Antibody variants against an Acidithiobacillus DUF4258 domain-containing protein

The target is a DUF4258 domain-containing protein from Acidithiobacillus: MDLTLTEHAAFAVQRRGIKVEWIEAAILTPDKTEVRDGKQSFLKCHGERGKMLRVVTREDNHHHVITVYFDRRASC

The starting Fv, with VH and VL each numbered sequentially: VH: QVQLVQSGAEVKKPGASVKVSCKAFGYTFTDNVIHWVRQAPGQGLEWVGWIFPRFGEIKYAQKFQGRVTMTRDTSISTAYMELSRLRSDDTAVYYCARNNPRYSPGAFDVWGQGTMVTVSS VL: DIQMTQSPSSVSASVGDRVTIACRASQDIEDDLNWYQQRPGKAPQLLIYAADKLQSGVPSRFSGSGSGTDFTLTINSLQPEDFATYYCQQFYEPPSTFGGGTKLEIK

Folding the sequences together gives this model.
Amino acid sequence: MDLTLTEHAAFAVQRRGIKVEWIEAAILTPDKTEVRDGKQSFLKCHGERGKMLRVVTREDNHHHVITVYFDRRASC
Amino acid sequence: QVQLVQSGAEVKKPGASVKVSCKAFGYTFTDNVIHWVRQAPGQGLEWVGWIFPRFGEIKYAQKFQGRVTMTRDTSISTAYMELSRLRSDDTAVYYCARNNPRYSPGAFDVWGQGTMVTVSS
Amino acid sequence: DIQMTQSPSSVSASVGDRVTIACRASQDIEDDLNWYQQRPGKAPQLLIYAADKLQSGVPSRFSGSGSGTDFTLTINSLQPEDFATYYCQQFYEPPSTFGGGTKLEIK
């Protein structure tokens, strides 16, 4: 998958210990999607961490990742 | 087994440029961010910037913005840092270091041996 | 930028001693604090990540604690190879910053 990451997303990957394959899986096969404030979210439960991964992209380009994090507000 | 190997020491005059290489062994180069950190003689550690090899995304410390360029060649698992318009206070050991989100999120778990860059007139 | 303040800047100790080194962040950084050891003439080596997690291969006499703004590295039963300079680092937000270092010297 041809992803681009913002500086913020690339830092979040390092800080949060997020694997690129988890980002790809969330975009390809999400459990849930949302659109908010012109941004697209892809949510996928991640069994390795037992937590919901949220991948935020541009609405007009789902391969442009703005940020990523484990969303404590969404339960698996 | 996992290793970062840097190019050799450089002696430069003020105003010149230097390009330091950092070759990765024993891991997937493209999936791990490479950071550059320098250390002037007798001084502490100073972060210079990072490159994410898979994406080519970069971030430079503001102090170096406009003088530093970080690149990579994924075909040979090598990262580069070029510093231009060198001054005597750029004299330092330059390290490359790996962030591996899988094992030690947010930390630099493997460091190169360092490259001494001496800037003298 | 987040400023990291280490104390003391140097400490003298004997083999077998227990030593503590402090690191303070200018703002809350949760547990995004790492510790490195640097022996003279060598590259730094990771000791502790995420404030209290021991890196693989690091002896168990090293431990980290703290969260928020105040962090501590503890070395129990100091060994000859532990005489080095220690740096803390925050990775909470860019730019990532290091403390000024603490030099541990033989008494």
């Amino acid at each position: 998958m041809d992803l681009t990451l913002t500086e913020h997303a690339a830092f979040a990957v390092q800080r949060r210990g997020i694997k690129v394959e988890w980002i790809e899986a969330a975009i390809l096969t999400p459990d849930k999607t949302e659109v908010r404030d012109g941004k697209q979210s892809f949510l996928k439960c991640h069994g390795e961490r037992g937590k919901m991964l949220r991948v935020v992209t541009r609405e007009d380009n789902h391969h442009h990742v703005i940020t990523v994090y484990f969303d404590r507000r969404a339960s698996c | 087994q996992v290793q970062l190997v840097q190019s050799g020491a450089e002696v430069k005059k003020p105003g010149a440029s230097v390009k330091v290489s950092c070759k990765a062994f024993g891991y997937t180069f493209t999936d791990n961010v490479i950071h550059w950190v320098r250390q002037a003689p007798g001084q502490g550690l100073e972060w210079v910037g990072w490159i994410f090899p898979r994406f080519g995304e970069i971030k430079y410390a503001q102090k170096f913005q406009g003088r530093v360029t970080m690149t990579r060649d994924t075909s040979i698992s090598t990262a580069y840092m070029e510093l231009s318009r060198l001054r005597s206070d750029d004299t330092a050991v330059y390290y490359c270091a790996r962030n591996n989100p899988r094992y030690s999120p947010g930390a630099f778990d493997v460091w190169g041996q360092g490259t001494m860059v001496t800037v003298s007139s | 930028d987040i400023q990291m303040t280490q104390s003391p800047s140097s400490v003298s100790a004997s083999v077998g001693d227990r030593v503590t080194i402090a690191c303070r962040a200018s703002q809350d950084i949760e547990d995004d604090l790492n510790w490195y050891q640097q022996r003279p003439g060598k590259a730094p080596q990771l000791l502790i990540y995420a404030a209290d997690k021991l890196q693989s291969g690091v002896p168990s006499r090293f431990s980290g604690s703290g969260s928020g703004t105040d962090f501590t590295l503890t070395i129990n039963s100091l060994q000859p190879e532990d005489f080095a300079t220690y740096y803390c680092q925050q990775f909470y937000e860019p730019p990532s910053t290091f403390g000024g270092g603490t030099k541990l010297e033989i008494k």

Every structure and every change in binding described here is a computational prediction, not a measurement.

Round 1. VH G106S adds a side chain to a CDR-H3 glycine whose backbone hydrogen bonds to the backbone of target Q14. The variant is expected to be a much weaker binder, so the starting Fv remains the working design. It cannot be placed reliably on the target. Such a close main-chain approach may leave no room for serine, or may need a conformation that glycine adopts more easily.

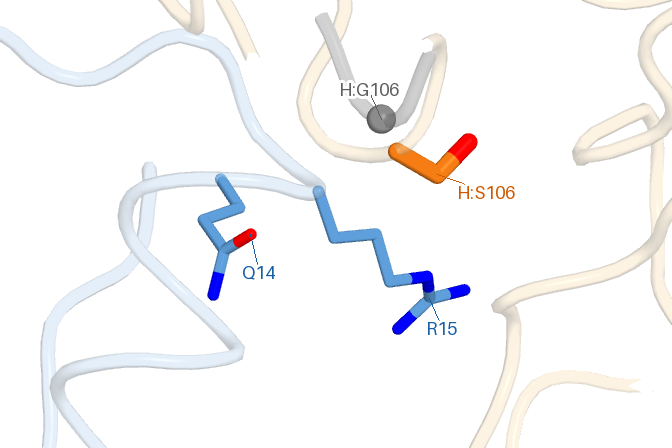
VH G106S overlaid on the earlier pose near target Q14 and R15, with the old side chain gray, the new one orange and target residues blue. Dashes in these pictures mark polar contacts in a single prediction; the description keeps to bonds found in a majority of the models.

Round 2. In CDR-H2, VH R54Y replaces an arginine that rests against target V20 and forms a salt bridge with target E24. A weaker binder is predicted, and the arginine stays. The modelled complex is too uncertain to read, but tyrosine cannot supply the positive charge that pairs with that glutamate, which is the likely cost.

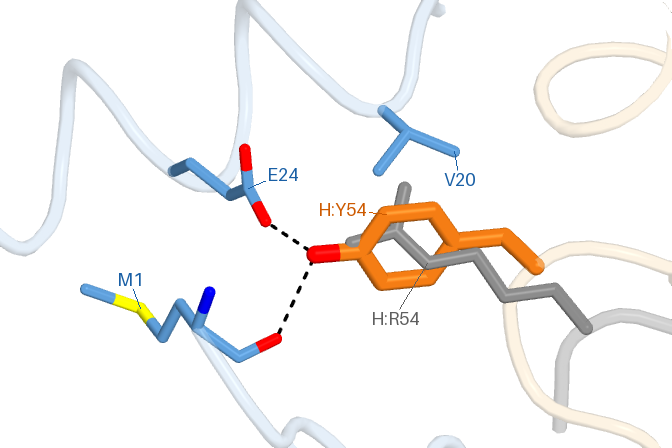
VH R54Y with target M1, V20 and E24.

Round 3. Next door, VH F55I removes a ring that lies across target L3, L5 and V20. This is expected to be a far weaker binder and is set aside. No dependable binding geometry emerges. Since isoleucine is also hydrophobic, the patch probably needs the reach and flat face of phenylalanine as well as its nonpolar character.

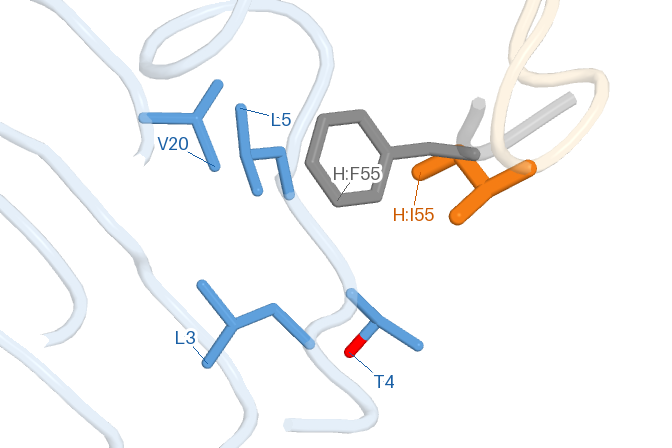
VH F55I superposed on the earlier pose, beside target L3, T4, L5 and V20.

Round 4. VH E57N changes a CDR-H2 glutamate that touches target T6 and E7 and hydrogen bonds to the latter's backbone, bringing two negative charges close together. The prediction is a much stronger binder, and it becomes the working design. The asparagine hydrogen bonds to the backbone of target L5 and sits against target A10. A neutral amide plausibly relieves the repulsion while still offering the target's main chain a polar partner.

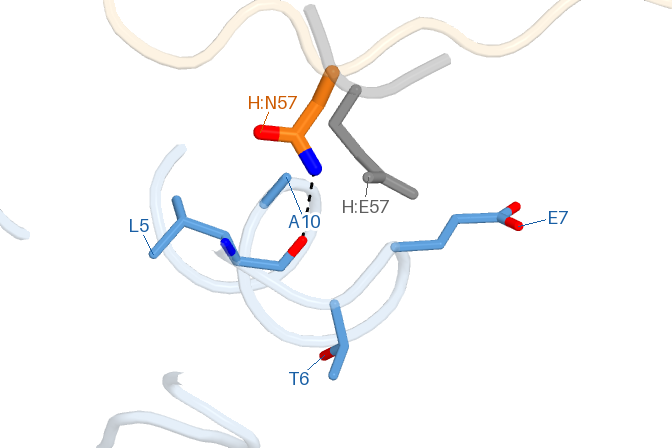
VH E57N alongside target L5, T6, E7 and A10.

Round 5. VL F91Y adds a hydroxyl to the CDR-L3 ring that lies against target F11, Q14 and R15. The result is expected to be a weaker binder, so phenylalanine is retained. Of the three partners, tyrosine keeps only target R15. The site seems to fit the plain ring closely enough that an added polar tip displaces it.

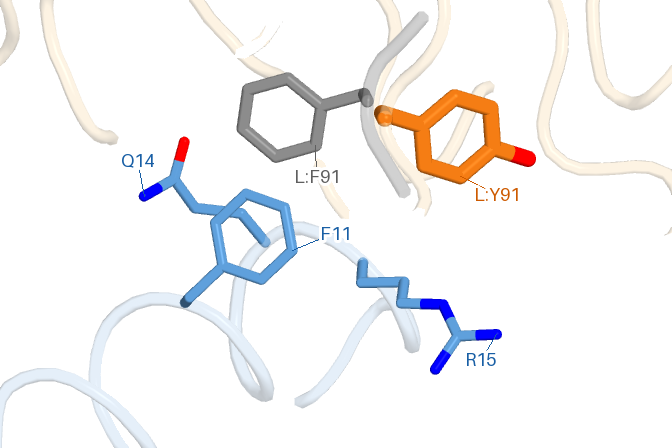
VL F91Y with target F11, Q14 and R15.

Round 6. VH V33A trims a CDR-H1 valine in contact with target Q14. Predicted binding is about the same, and the working design keeps valine. Alanine still reaches the glutamine, although a contact between VH F52 and target L5 disappears. The valine's two methyl groups apparently contribute little here.

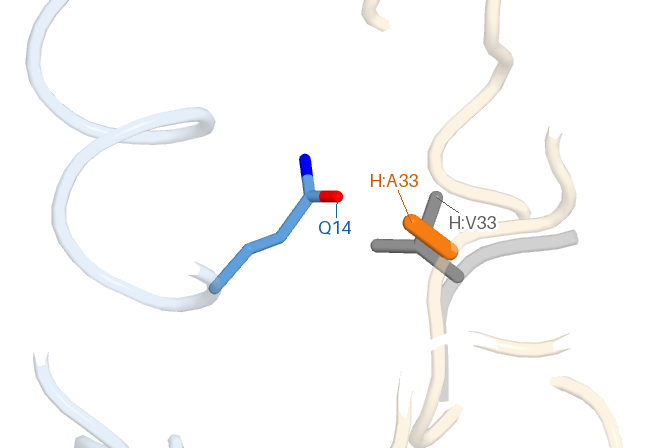
VH V33A next to target Q14.

Round 7. VH R54S puts a short polar residue in place of the arginine that spans target V20 and E24. Binding is expected to weaken, and the swap is dropped. Serine makes no lasting contact with the target, and VH N57 comes away from target A10. Taken with the tyrosine result, this suggests that neither bulk nor a hydroxyl substitutes for a long, positively charged side chain.

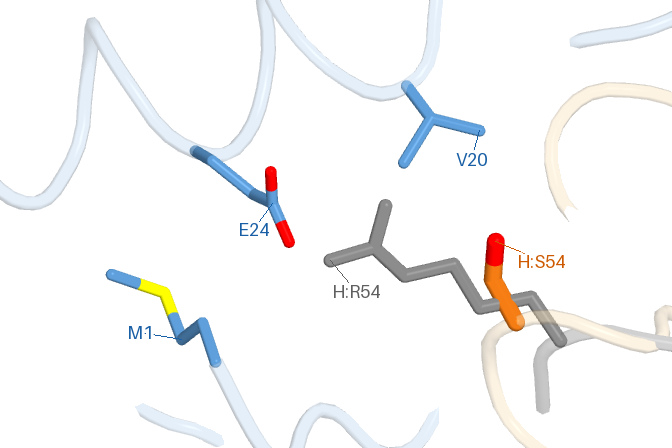
VH R54S near target M1, V20 and E24.

Round 8. VH F55H offers a different aromatic ring to target L3, L5 and V20, the residues the phenylalanine covers. The model expects a much weaker binder, leaving the working design unchanged. The variant's position on the target is uncertain. Histidine is smaller and more polar, and burying its nitrogens against leucine and valine is likely to be costly, so a ring alone seems insufficient.

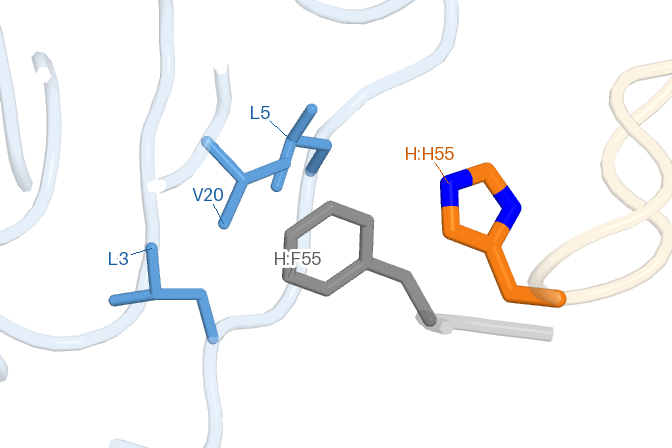
VH F55H with target L3, L5 and V20.

Round 9. VH V33P + R102D alters two loops. The CDR-H1 valine touches target Q14, while the CDR-H3 arginine forms a salt bridge with target E48 but also lies near the like charge of target K19. Together the swaps are expected to make a stronger binder, and both enter the working design. Proline keeps the glutamine contact, and aspartate now lies against target K19 and forms a salt bridge with it. Packing is lost between VH F52 and target L5, and between VH K59 and target E7. Turning a repulsion into an attraction is an appealing explanation, but neither swap is tested alone, so the gain belongs to the pair.

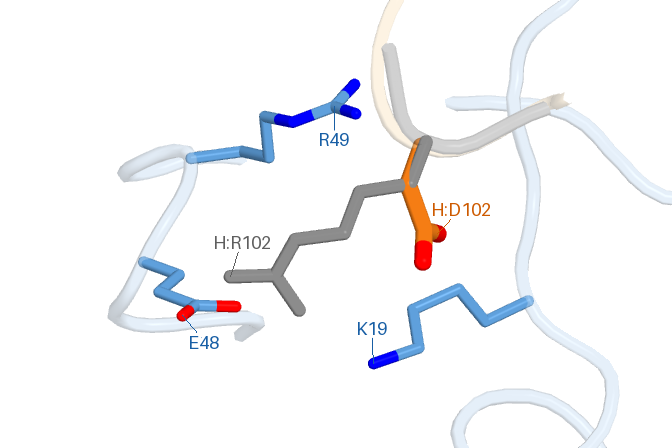
VH R102D with target K19, E48 and R49.

Round 10. VH P105K replaces a CDR-H3 proline that rests on target G17. A stronger binder is predicted, and the lysine is carried forward. Its backbone hydrogen bonds to the backbone of target R15. Meanwhile VH P101 takes over the packing against target K19 from VH D102, which keeps its salt bridge. Removing the proline ring frees an amide and loosens the main chain, which may let the loop settle better. Nothing in the contacts points to a role for the lysine's charge.

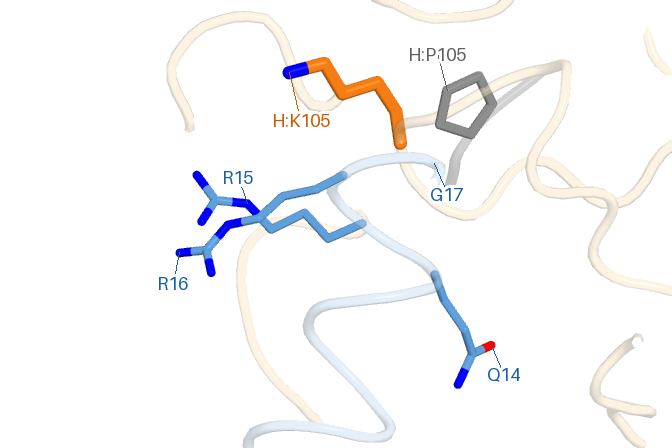
VH P105K beside target Q14, R15, R16 and G17.

Round 11. VH F55R exchanges the phenylalanine on target L3, L5 and V20 for a long, charged residue. This variant is expected to bind far more weakly and is not kept. Its modelled pose is unreliable, but a guanidinium group is presumably a poor match for this greasy surface. Like isoleucine and histidine, arginine lacks the combination of a broad ring and nonpolar character.

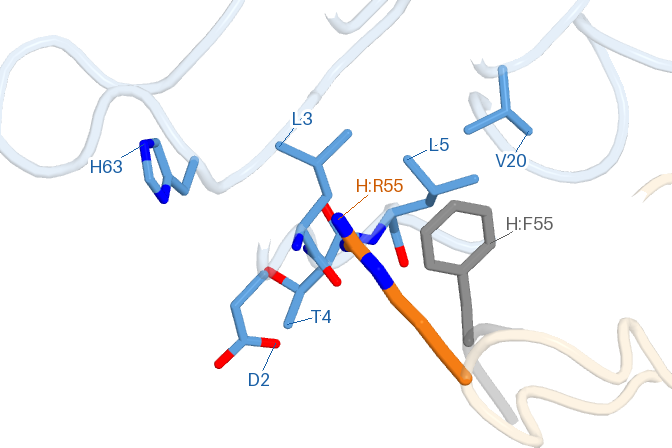
VH F55R laid onto the earlier pose, among target residues including L3, L5, V20 and H63.

Round 12. VH W50L + K105D changes a CDR-H2 tryptophan touching target A10 and the CDR-H3 lysine whose backbone bonds to target R15. A much weaker binder is expected, so both swaps are discarded. There is no trustworthy complex to inspect. Leucine could leave a gap where the indole sat, or aspartate could disturb the loop, and this round cannot separate the two.

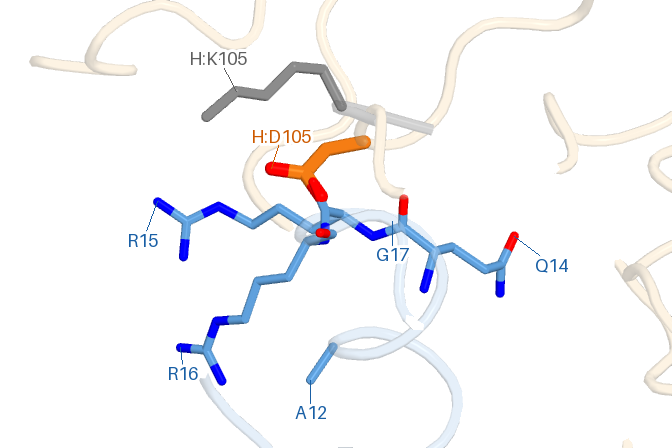
VH K105D overlaid on the earlier pose, with target A12, Q14, R15, R16 and G17.

Round 13. VH F52L + P101A shrinks two contact residues: the CDR-H2 phenylalanine against target V13 and V20, and the CDR-H3 proline against target G17 and K19. Predicted binding falls sharply, and the working design stands. The model does not settle on a convincing arrangement. Reduced hydrophobic coverage and a floppier CDR-H3 are both plausible causes, with no way to divide the blame.

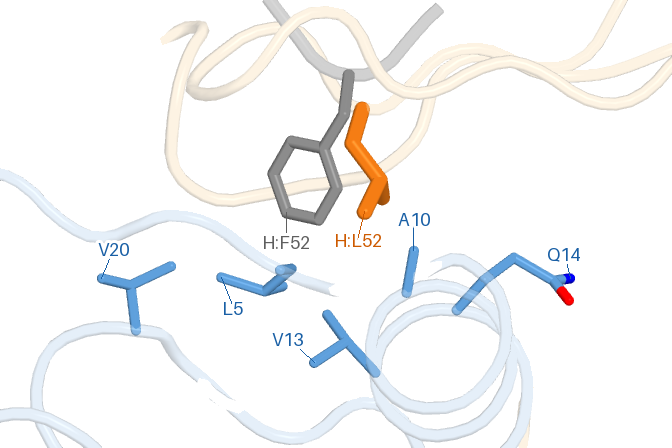
VH F52L with target L5, A10, V13, Q14 and V20.

Round 14. VH N57E restores the starting glutamate where asparagine bonds to the backbone of target L5 and touches target A10. The reversion is expected to be a weaker binder, so asparagine stays. Glutamate contacts target T6, E7 and A10 and regains its bond to the E7 backbone, while VH F52 picks up target A10 and VH K59 again presses on target E7. The two acidic side chains are also neighbors once more, and their repulsion probably outweighs the extra packing, in agreement with round 4.

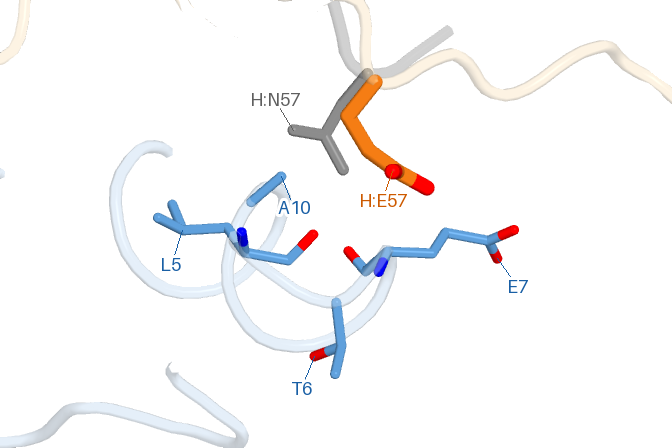
VH N57E alongside target L5, T6, E7 and A10.

Round 15. VL F91N substitutes a small amide for the ring that meets target F11, Q14 and R15. The expectation is a far weaker binder, and the ring is kept. Asparagine makes only a hydrogen bond to target Q14. Elsewhere, VH W50 gains contact with target F11 and Q14, and VH D31 with target V20. In CDR-H3, however, VH P101 and D102 let go of target K19, and VH K105 loses its backbone bond to target R15. The ring may therefore help seat the whole Fv, a job one hydrogen bond does not seem to replace.

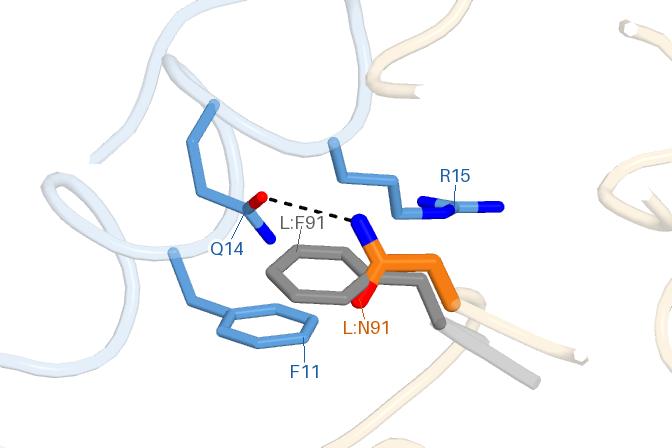
VL F91N near target F11, Q14 and R15.

Round 16. VH F52Y + VL F91T changes a phenylalanine in each chain, the first lying on target V13 and V20, the second on target F11, Q14 and R15. The pair is expected to give a much weaker binder and is left behind. Tyrosine holds both valines, whereas threonine only grazes target R15. VH H35 and W50 close in on target Q14, and VH N99 bonds to its backbone. Against that, target R15 loses its packing with VL D32 and its bond to VH K105, and VH P101 leaves target G17. The other VL F91 swaps make the missing ring the likelier cause, though the tyrosine may contribute.

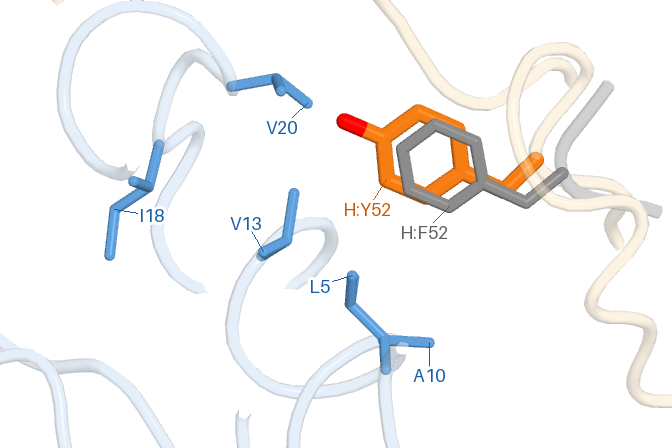
VH F52Y with target L5, A10, V13, I18 and V20.

Round 17. VH P33N + D102E replaces the proline touching target Q14 and lengthens the acid paired with target K19. A weaker binder is predicted, and neither swap is adopted. Both local interactions survive, but VH F52 parts from target V13 and VH R54 from target V20. A small shift of CDR-H2 may be responsible; the contacts at the swapped positions do not explain the loss.

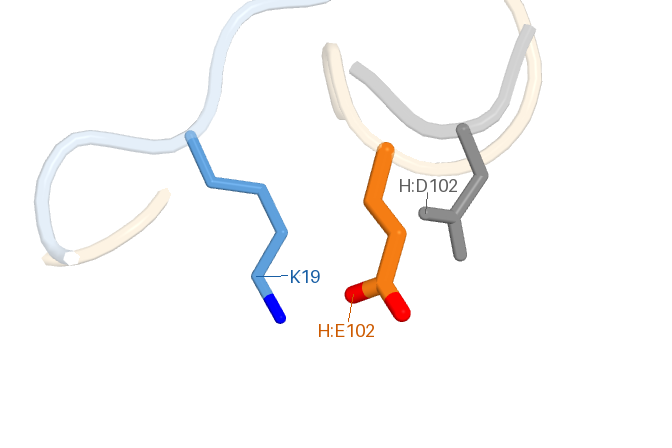
VH D102E next to target K19.

The best design of the series carries VH V33P + E57N + R102D + P105K, with VL unchanged. Its interface is modelled with confidence, and it is expected to be a much stronger binder than the starting Fv.

Its sequence: VH: QVQLVQSGAEVKKPGASVKVSCKAFGYTFTDNPIHWVRQAPGQGLEWVGWIFPRFGNIKYAQKFQGRVTMTRDTSISTAYMELSRLRSDDTAVYYCARNNPDYSKGAFDVWGQGTMVTVSS VL: DIQMTQSPSSVSASVGDRVTIACRASQDIEDDLNWYQQRPGKAPQLLIYAADKLQSGVPSRFSGSGSGTDFTLTINSLQPEDFATYYCQQFYEPPSTFGGGTKLEIK

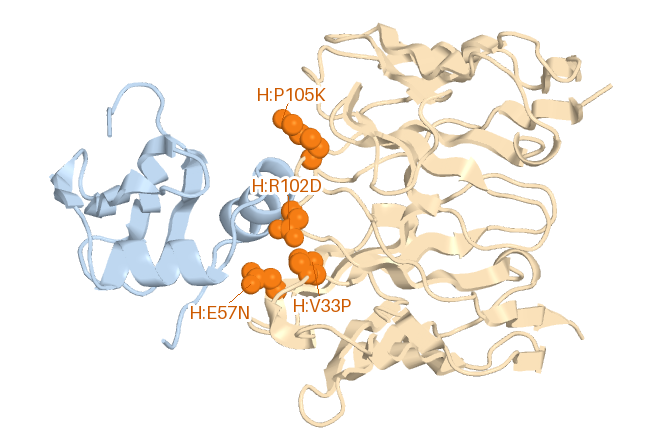
The whole final complex, with the target pale blue, the binder pale orange and the side chains that differ from the start as orange spheres.

The predictions favor a binder with two phenylalanine anchors: VH F55 on target L3, L5 and V20, and VL F91 on target F11, Q14 and R15. Every replacement tried at either site lowers predicted binding, even tyrosine at VL 91. VH W50 and F52 cover target A10, V13 and V20, and large aromatics look the safer choice there, although they are changed only in paired swaps.

Around these anchors, the predictions favor complementary charges: VH R54 opposite target E24, a neutral asparagine at VH 57 beside target E7 and, on evidence from paired swaps, an aspartate at VH 102 opposite target K19. The salt bridges from VH K59 to target E7 and from VL E30 and D32 to target R15 fit that pattern but are untested. CDR-H3 does best lying backbone to backbone with target Q14 and R15, with glycine at VH 106 and lysine in preference to proline at VH 105. VH 33 is more forgiving, reaching target Q14 with valine, alanine or proline. The changes to avoid are smaller or more polar anchors, an acid at VH 57, loss of the charge at VH 54 and added bulk at VH 106.